Editing a nanobody against a Hyphomicrobiales peptide deformylase

The starting design is a nanobody that rests all three of its binding loops, CDR1, CDR2 and CDR3, on a largely beta-stranded face of a peptide deformylase from Hyphomicrobiales. All structures and outcomes here are computed predictions of the interface, not measurements.

The target, which may be one domain of the enzyme: MELHYLTPQIRTATKNGKAARKVLGEDLARSFHSLIADMRGAMFLGEVPGKPIVQETGGTIWLNYPLGVSAVLEVEPIGAGDVDGNNWPNVHRVKILRILNNGAVLA

The starting nanobody: QVQLQESGGGLVQAGGSLRLSCAASGSSLRNPLMGWYRQAPGKQREFVAISLGDWTFYAGSVKGRFTISRDNAKNTVYLQMNSLEPEDTAVYYCNVMVRLEEYWGQGTQVTVSA

This is the structural model for those sequences.
Amino acid sequence: MELHYLTPQIRTATKNGKAARKVLGEDLARSFHSLIADMRGAMFLGEVPGKPIVQETGGTIWLNYPLGVSAVLEVEPIGAGDVDGNNWPNVHRVKILRILNNGAVLA
Amino acid sequence: QVQLQESGGGLVQAGGSLRLSCAASGSSLRNPLMGWYRQAPGKQREFVAISLGDWTFYAGSVKGRFTISRDNAKNTVYLQMNSLEPEDTAVYYCNVMVRLEEYWGQGTQVTVSA
Repeated sequence: MELHYLTPQIRTATKNGKAARKVLGEDLARSFHSLIADMRGAMFLGEVPGKPIVQETGGTIWLNYPLGVSAVLEVEPIGAGDVDGNNWPNVHRVKILRILNNGAVLA
Repeated sequence: QVQLQESGGGLVQAGGSLRLSCAASGSSLRNPLMGWYRQAPGKQREFVAISLGDWTFYAGSVKGRFTISRDNAKNTVYLQMNSLEPEDTAVYYCNVMVRLEEYWGQGTQVTVSA
């Protein structure tokens, strides 16, 4: 499915293996790119393997996908209309926001 | 528009225990990323623990001694601190990350005497 990016930094880490390893280290970069490959290969977000944690404030939904022991990938589902806790699996576009490790933003 | 209120700090002897609480209020929140950080005098703020859904993560220096837990119905996170050492003396801050924004509490002092 279609991927969008919050920042040039997260876009670079998504697209470049060496850049990702420099920022994230070997293990986290491997987990990250495995999840990205699953997202690119899926038709809808609900087909992506893993069990994201669904978060909401003020009607806005975003998701955290586990990356190994201490990190998460933060993404925003993008739909044609409003996206909520029930319909987010049906979106075919996502915005890659940030990678958090031990509560700190890496990219 | 999230307000955080920490409580439970105080003075304790080494080997003792304290339980910190942090209640989040304001915007309607579902599964917020909540955590604890601390800052000792003359040092930078450091990570202690975070909770996200069923996931918990700890700094190496507190693993096995501290336990983070949460009550989702109250949007409250707890930090159970056991086997306290003088090196744990710091102001402890609650943190909530809501999408792209961070919210911090005022902090609660924890002092561990030898």

Residues are numbered sequentially along each chain, without an antibody numbering scheme. The binder's CDR1 runs beside the target strand from Val54 to Thr57, making hydrogen bonds along it. CDR2 covers the target's Ile53, Asn64 and much of the stretch from Pro66 to Val72, while CDR3 reaches its Trp62, Glu76, Leu97 and Arg98. The binder's framework also meets the target loop at Asn102 and Gly103. Each candidate is made from the parent, meaning the best design so far, and compared with it.

Candidate 1. With Leu29Thr, the binder's predicted affinity stays about where it was. Leu29, in CDR1, only grazes the target's Glu56 and Thr57. Threonine hydrogen-bonds to that Thr57 and rests against it and Trp62. The added contacts bring no clear benefit, and the parent stays.

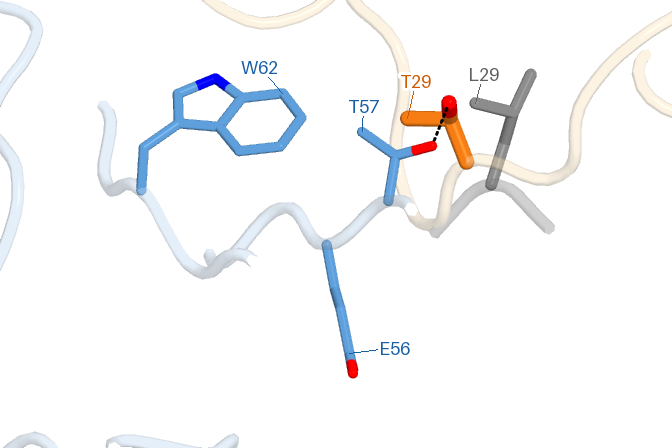
Leu29Thr beside the target's Glu56, Thr57 and Trp62, with the old side chain in gray, the new one in orange and target residues in blue. Throughout, dashed lines are the polar contacts of just the one model drawn; the discussion ignores those that don't recur across predictions.

Candidate 2. Versus the parent, the Asn31Asp variant is predicted to be a far weaker binder. In CDR1, Asn31 hydrogen-bonds through its side chain to the backbone of the target's Val54, and through its own backbone to Gln55. The variant cannot be placed reliably on the target. Aspartate has nearly the same shape but is charged and lacks the amide's hydrogen-bond donor, which may be what the target strand needs.

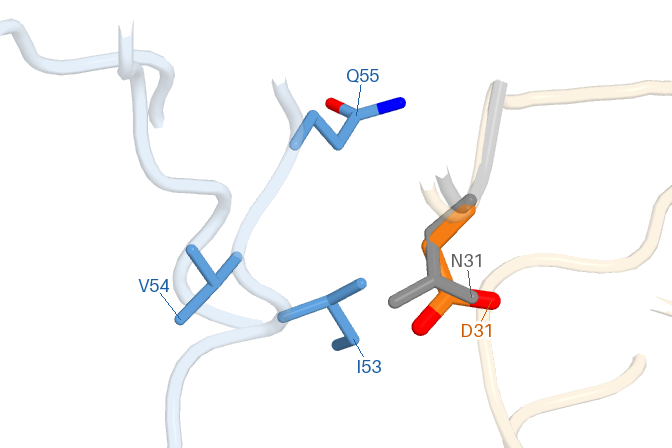
Asn31Asp with the target's Ile53, Val54 and Gln55.

Candidate 3. If the binder undergoes Leu100Ser, the complex is expected to form much less readily. This CDR3 leucine nestles against the target's Leu6, Leu97 and Arg98. With serine, no dependable binding arrangement emerges. A small polar side chain probably leaves that largely hydrophobic patch uncovered.

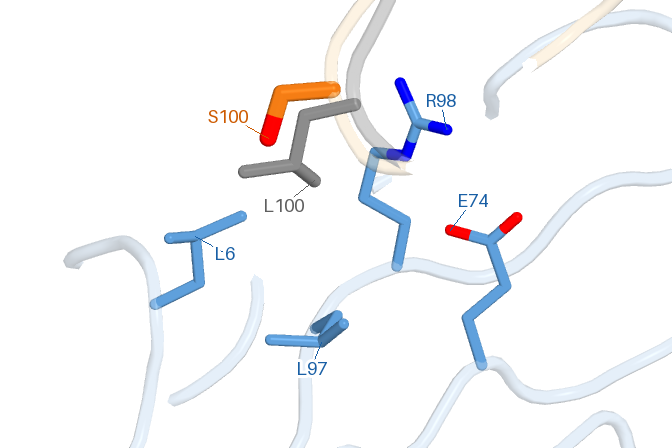
Leu100Ser near the target's Leu6, Leu97 and Arg98.

Candidate 4. The Leu52Arg variant is modelled as binding far less tightly than the parent. Leu52, in CDR2, lies across the target's Ile53, Gln55 and Asn64. The variant's position on the target is uncertain, so its contacts cannot be read. Arginine likely brings too much length and charge to a spot that leucine fills snugly.

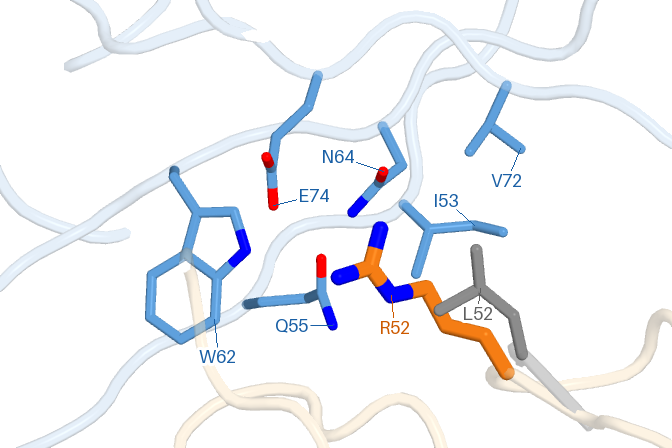
Leu52Arg, laid onto the parent's pose, with the target's Ile53, Gln55 and Asn64.

Candidate 5. With Arg30Met, predicted affinity stays put. Arg30, in CDR1, leans on the target's Glu56, and their backbones share a hydrogen bond. Methionine preserves both interactions and also touches the target's Val54, while the binder's Trp55 picks up the target's Ser70. The backbone pairing seems to matter more than the positive charge. The edit is not kept.

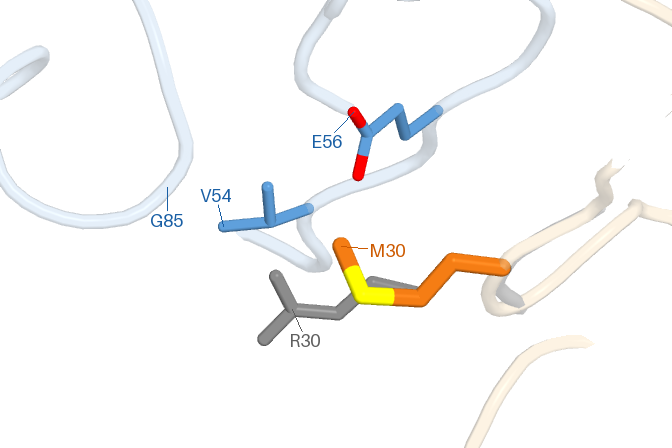
Arg30Met alongside the target's Val54 and Glu56.

Candidate 6. With Leu100Arg, computed affinity falls sharply. The original leucine sits against the target's Leu6, Leu97 and Arg98, and the arginine variant finds no convincing fit. Its charge could be unwelcome beside two leucines and another arginine. Since both small serine and long arginine fare badly, this CDR3 position appears to need hydrophobic bulk.

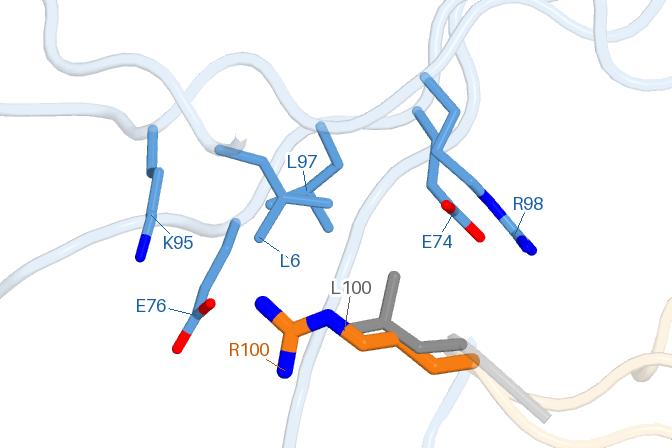
Leu100Arg among the target's Leu6, Leu97 and Arg98.

Candidate 7. Versus the parent, the Phe57Thr variant is predicted to be the stronger binder. The CDR2 phenylalanine lies on the target's Val69 and Ser70. Threonine keeps the Ser70 contact and adds a hydrogen bond to the target's Asn102. Elsewhere, the binder's Trp55 gains contact with Ser70, and its Arg99 leaves the target's Thr60. A compact hydroxyl side chain seems to suit these polar loop residues better than a ring. This becomes the parent.

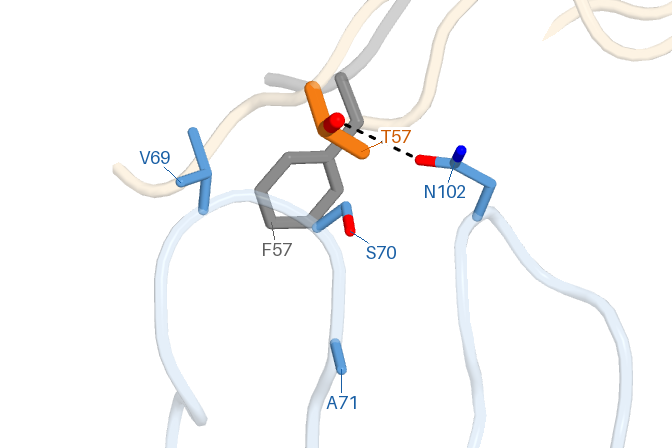
Phe57Thr with the target's Val69, Ser70 and Asn102.

Candidate 8. After Asn31Met, the complex is expected to form far less readily. Methionine retains the backbone hydrogen bond to the target's Gln55, but loses asparagine's bond to the Val54 backbone and its packing against Ile53 and Gln55. The binder's Ser28 also gives up its hydrogen bond to the target's Thr57. This suggests that the asparagine amide helps hold a whole stretch of CDR1 against the strand.

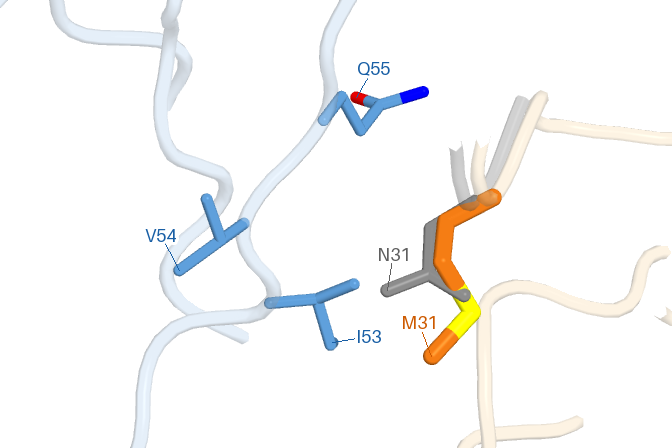
Asn31Met next to the target's Ile53, Val54 and Gln55.

Candidate 9. The Ile50Glu variant is predicted to bind much less tightly than the parent. Ile50, in CDR2, presses against the target's Asn102. With glutamate, the model settles on no trustworthy complex. A plausible reason is that the charged group would be shut away from water with no positive partner to compensate.

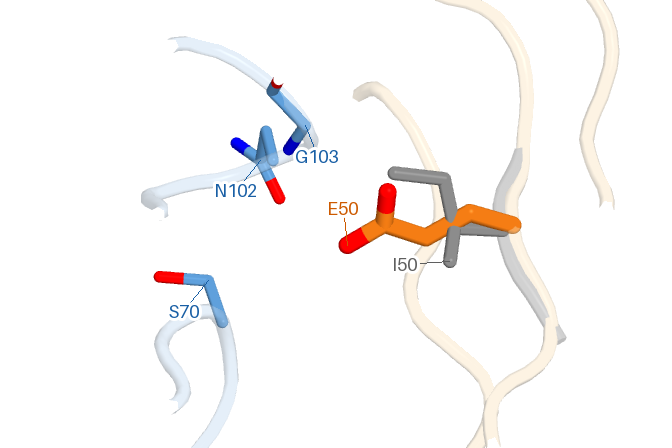
Ile50Glu, overlaid on the parent's pose, near the target's Ser70, Asn102 and Gly103.

Candidate 10. With Arg99Tyr, affinity is expected to increase. In CDR3, Arg99 rests on the target's Trp62, forms a salt bridge with Glu76 and hydrogen-bonds through its backbone to Arg98. Tyrosine gives up the salt bridge and that backbone bond, but lies against Thr60, Trp62 and Glu76 and hydrogen-bonds to the glutamate. The broad ring plausibly covers this surface better while its hydroxyl still serves the acid. The edit joins Phe57Thr in the parent.

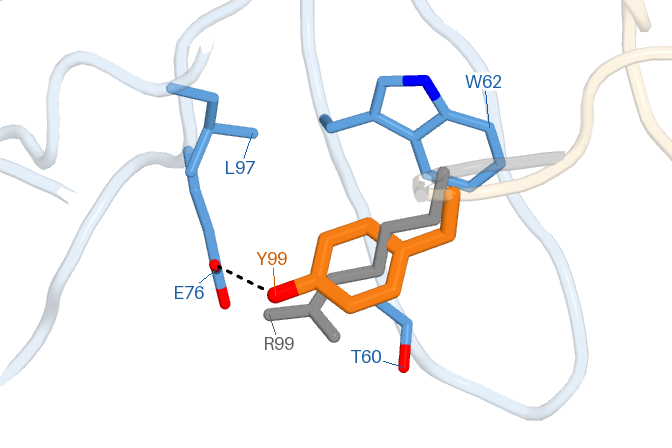
Arg99Tyr with the target's Thr60, Trp62 and Glu76.

Candidate 11. With Asn31Tyr, predicted affinity drops steeply. The parent's asparagine touches the target's Ile53 and hydrogen-bonds to Gln55 and the Val54 backbone, whereas the tyrosine variant has no reliable placement. Aspartate, methionine and tyrosine differ widely, yet none offers a short, neutral amide, which is probably what this position requires.

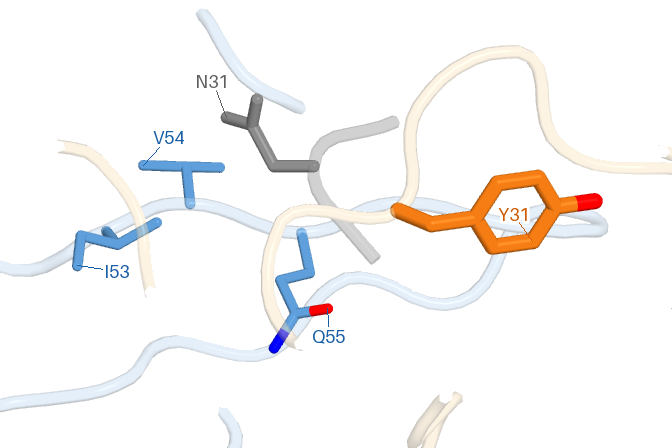
Asn31Tyr beside the target's Ile53, Val54 and Gln55.

Candidate 12. Versus the parent, the Thr57Ser variant is predicted to be about as good a binder. Serine loses threonine's packing against the target's Ser70 and Asn102 but keeps the hydrogen bond to Asn102. The binder's framework Tyr37 also gains a hydrogen bond to that residue's backbone. The hydroxyl thus looks more important than the methyl group. Threonine stays.

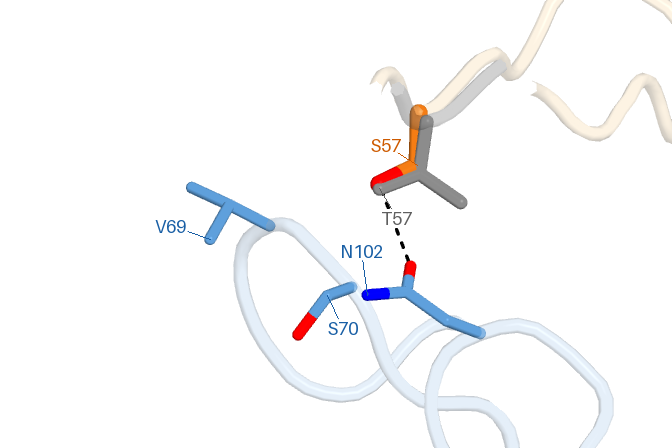
Thr57Ser with the target's Val69, Ser70 and Asn102.

Candidate 13. If the binder undergoes Leu33Ile, the complex is expected to form about as readily. Leu33, in CDR1, only brushes the target's Gln55 and Leu100. Isoleucine comes near Asn64 and Glu74 as well, but sits firmly against none of them. The binder's Met97 gains a contact with the target's Gly103, to no evident effect. The parent is unchanged.

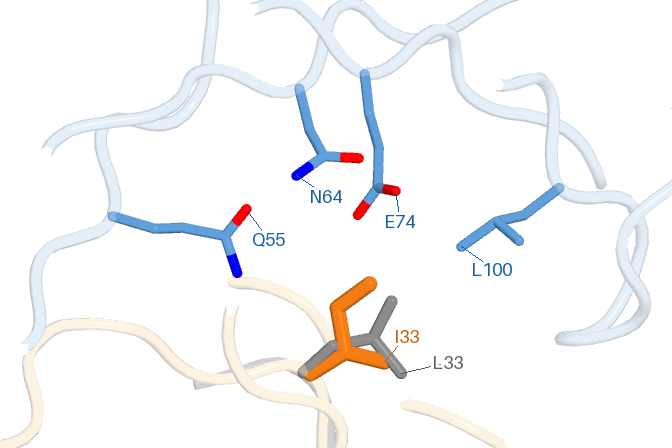
Leu33Ile near the target's Gln55, Asn64, Glu74 and Leu100.

Candidate 14. The Leu33Met variant is modelled as binding more tightly than the parent. Where leucine merely skims the target's Leu100, methionine makes firm contact. The binder's Trp55 also gains a hydrogen bond to the backbone of the target's Gly68. The longer, flexible side chain may close a gap that neither branched residue fills, though the new bond could contribute too. The edit is carried forward.

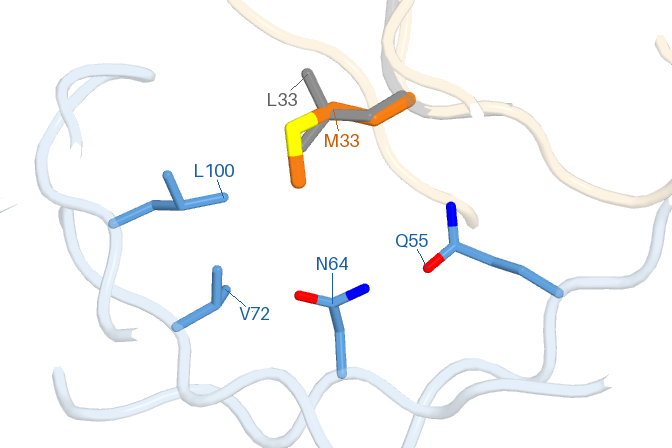
Leu33Met with the target's Gln55, Asn64, Val72 and Leu100.

Candidate 15. With Ser27Ala, affinity is predicted to hold steady. Both residues sit at the fringe of the interface in CDR1, scarcely reaching the target's Thr57. The serine hydroxyl appears to do little there, and the parent stays.

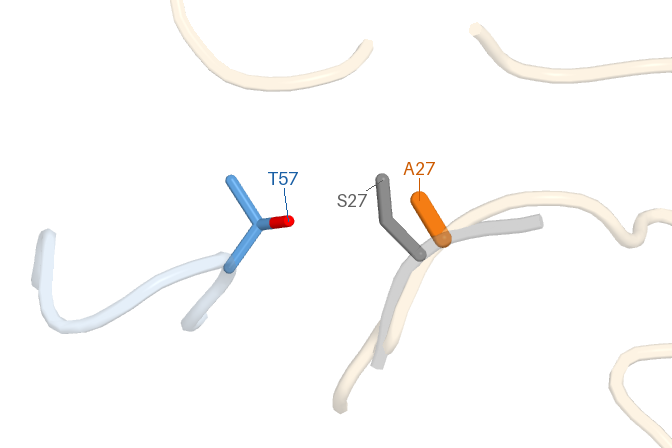
Ser27Ala near the target's Thr57.

Candidate 16. With Thr57Tyr, computed affinity falls. In the current parent, the binder's Thr57 touches the target's Ser70 and hydrogen-bonds to Asn102 and the Val69 backbone. Tyrosine lies against these residues without making either bond. The binder's Ile50 loses the target's Asn102, and its Trp55 loses both Pro66 and the bond to Gly68. As with the original phenylalanine, a ring seems too bulky to let CDR2 settle. The edit is dropped.

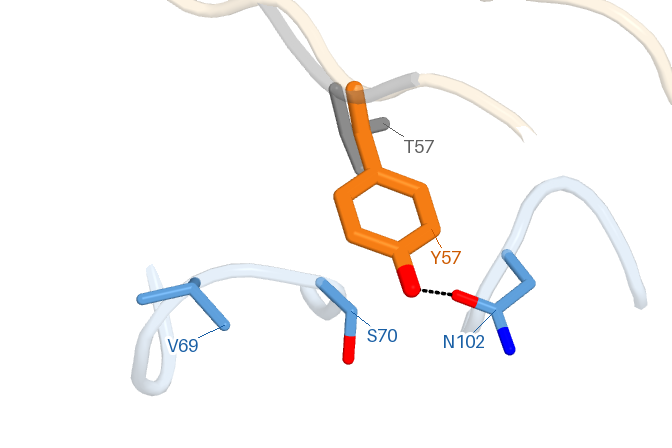
Thr57Tyr against the target's Val69, Ser70 and Asn102.

The best design overall is candidate 14, which carries Leu33Met + Phe57Thr + Arg99Tyr. It is predicted to bind far better than the starting nanobody, and its interface is modelled with confidence.

Its sequence: QVQLQESGGGLVQAGGSLRLSCAASGSSLRNPMMGWYRQAPGKQREFVAISLGDWTTYAGSVKGRFTISRDNAKNTVYLQMNSLEPEDTAVYYCNVMVYLEEYWGQGTQVTVSA

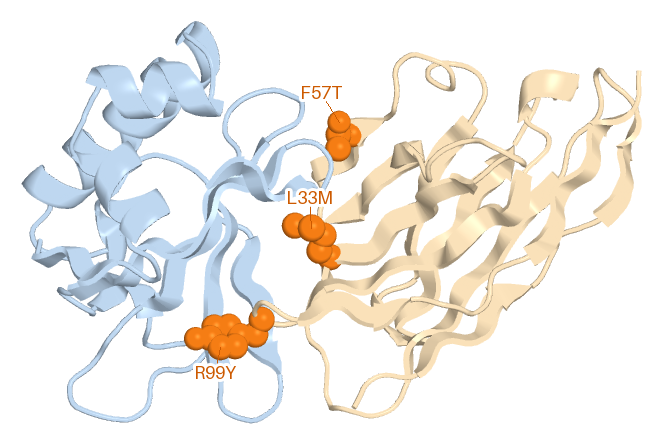
The final complex, with the target in pale blue, the binder in pale orange and the side chains that differ from the start as orange spheres.

So what does this target want from a binder? The predictions favor a CDR1 hydrogen-bonded along the target's Val54 to Thr57 strand, with asparagine at binder position 31. They favor hydrophobic side chains at the binder's other anchors: Ile50 against the target's Asn102, Leu52 over its Ile53, Gln55 and Asn64, and Leu100 on its Leu6, Leu97 and Arg98. The binder's Trp55, never edited, covers the target loop beside Pro66.

Around those anchors, the predictions prefer methionine at binder position 33 to reach the target's Leu100, threonine or serine at 57 to hydrogen-bond with its Asn102, and tyrosine at 99 to meet its Trp62 and Glu76. Binder positions 27, 29 and 30 tolerate the edits tried without gaining from them. The predictions argue against replacing the binder's Asn31, putting charge at 50, 52 or 100, shrinking 100 to a small polar residue, or placing an aromatic ring at 57.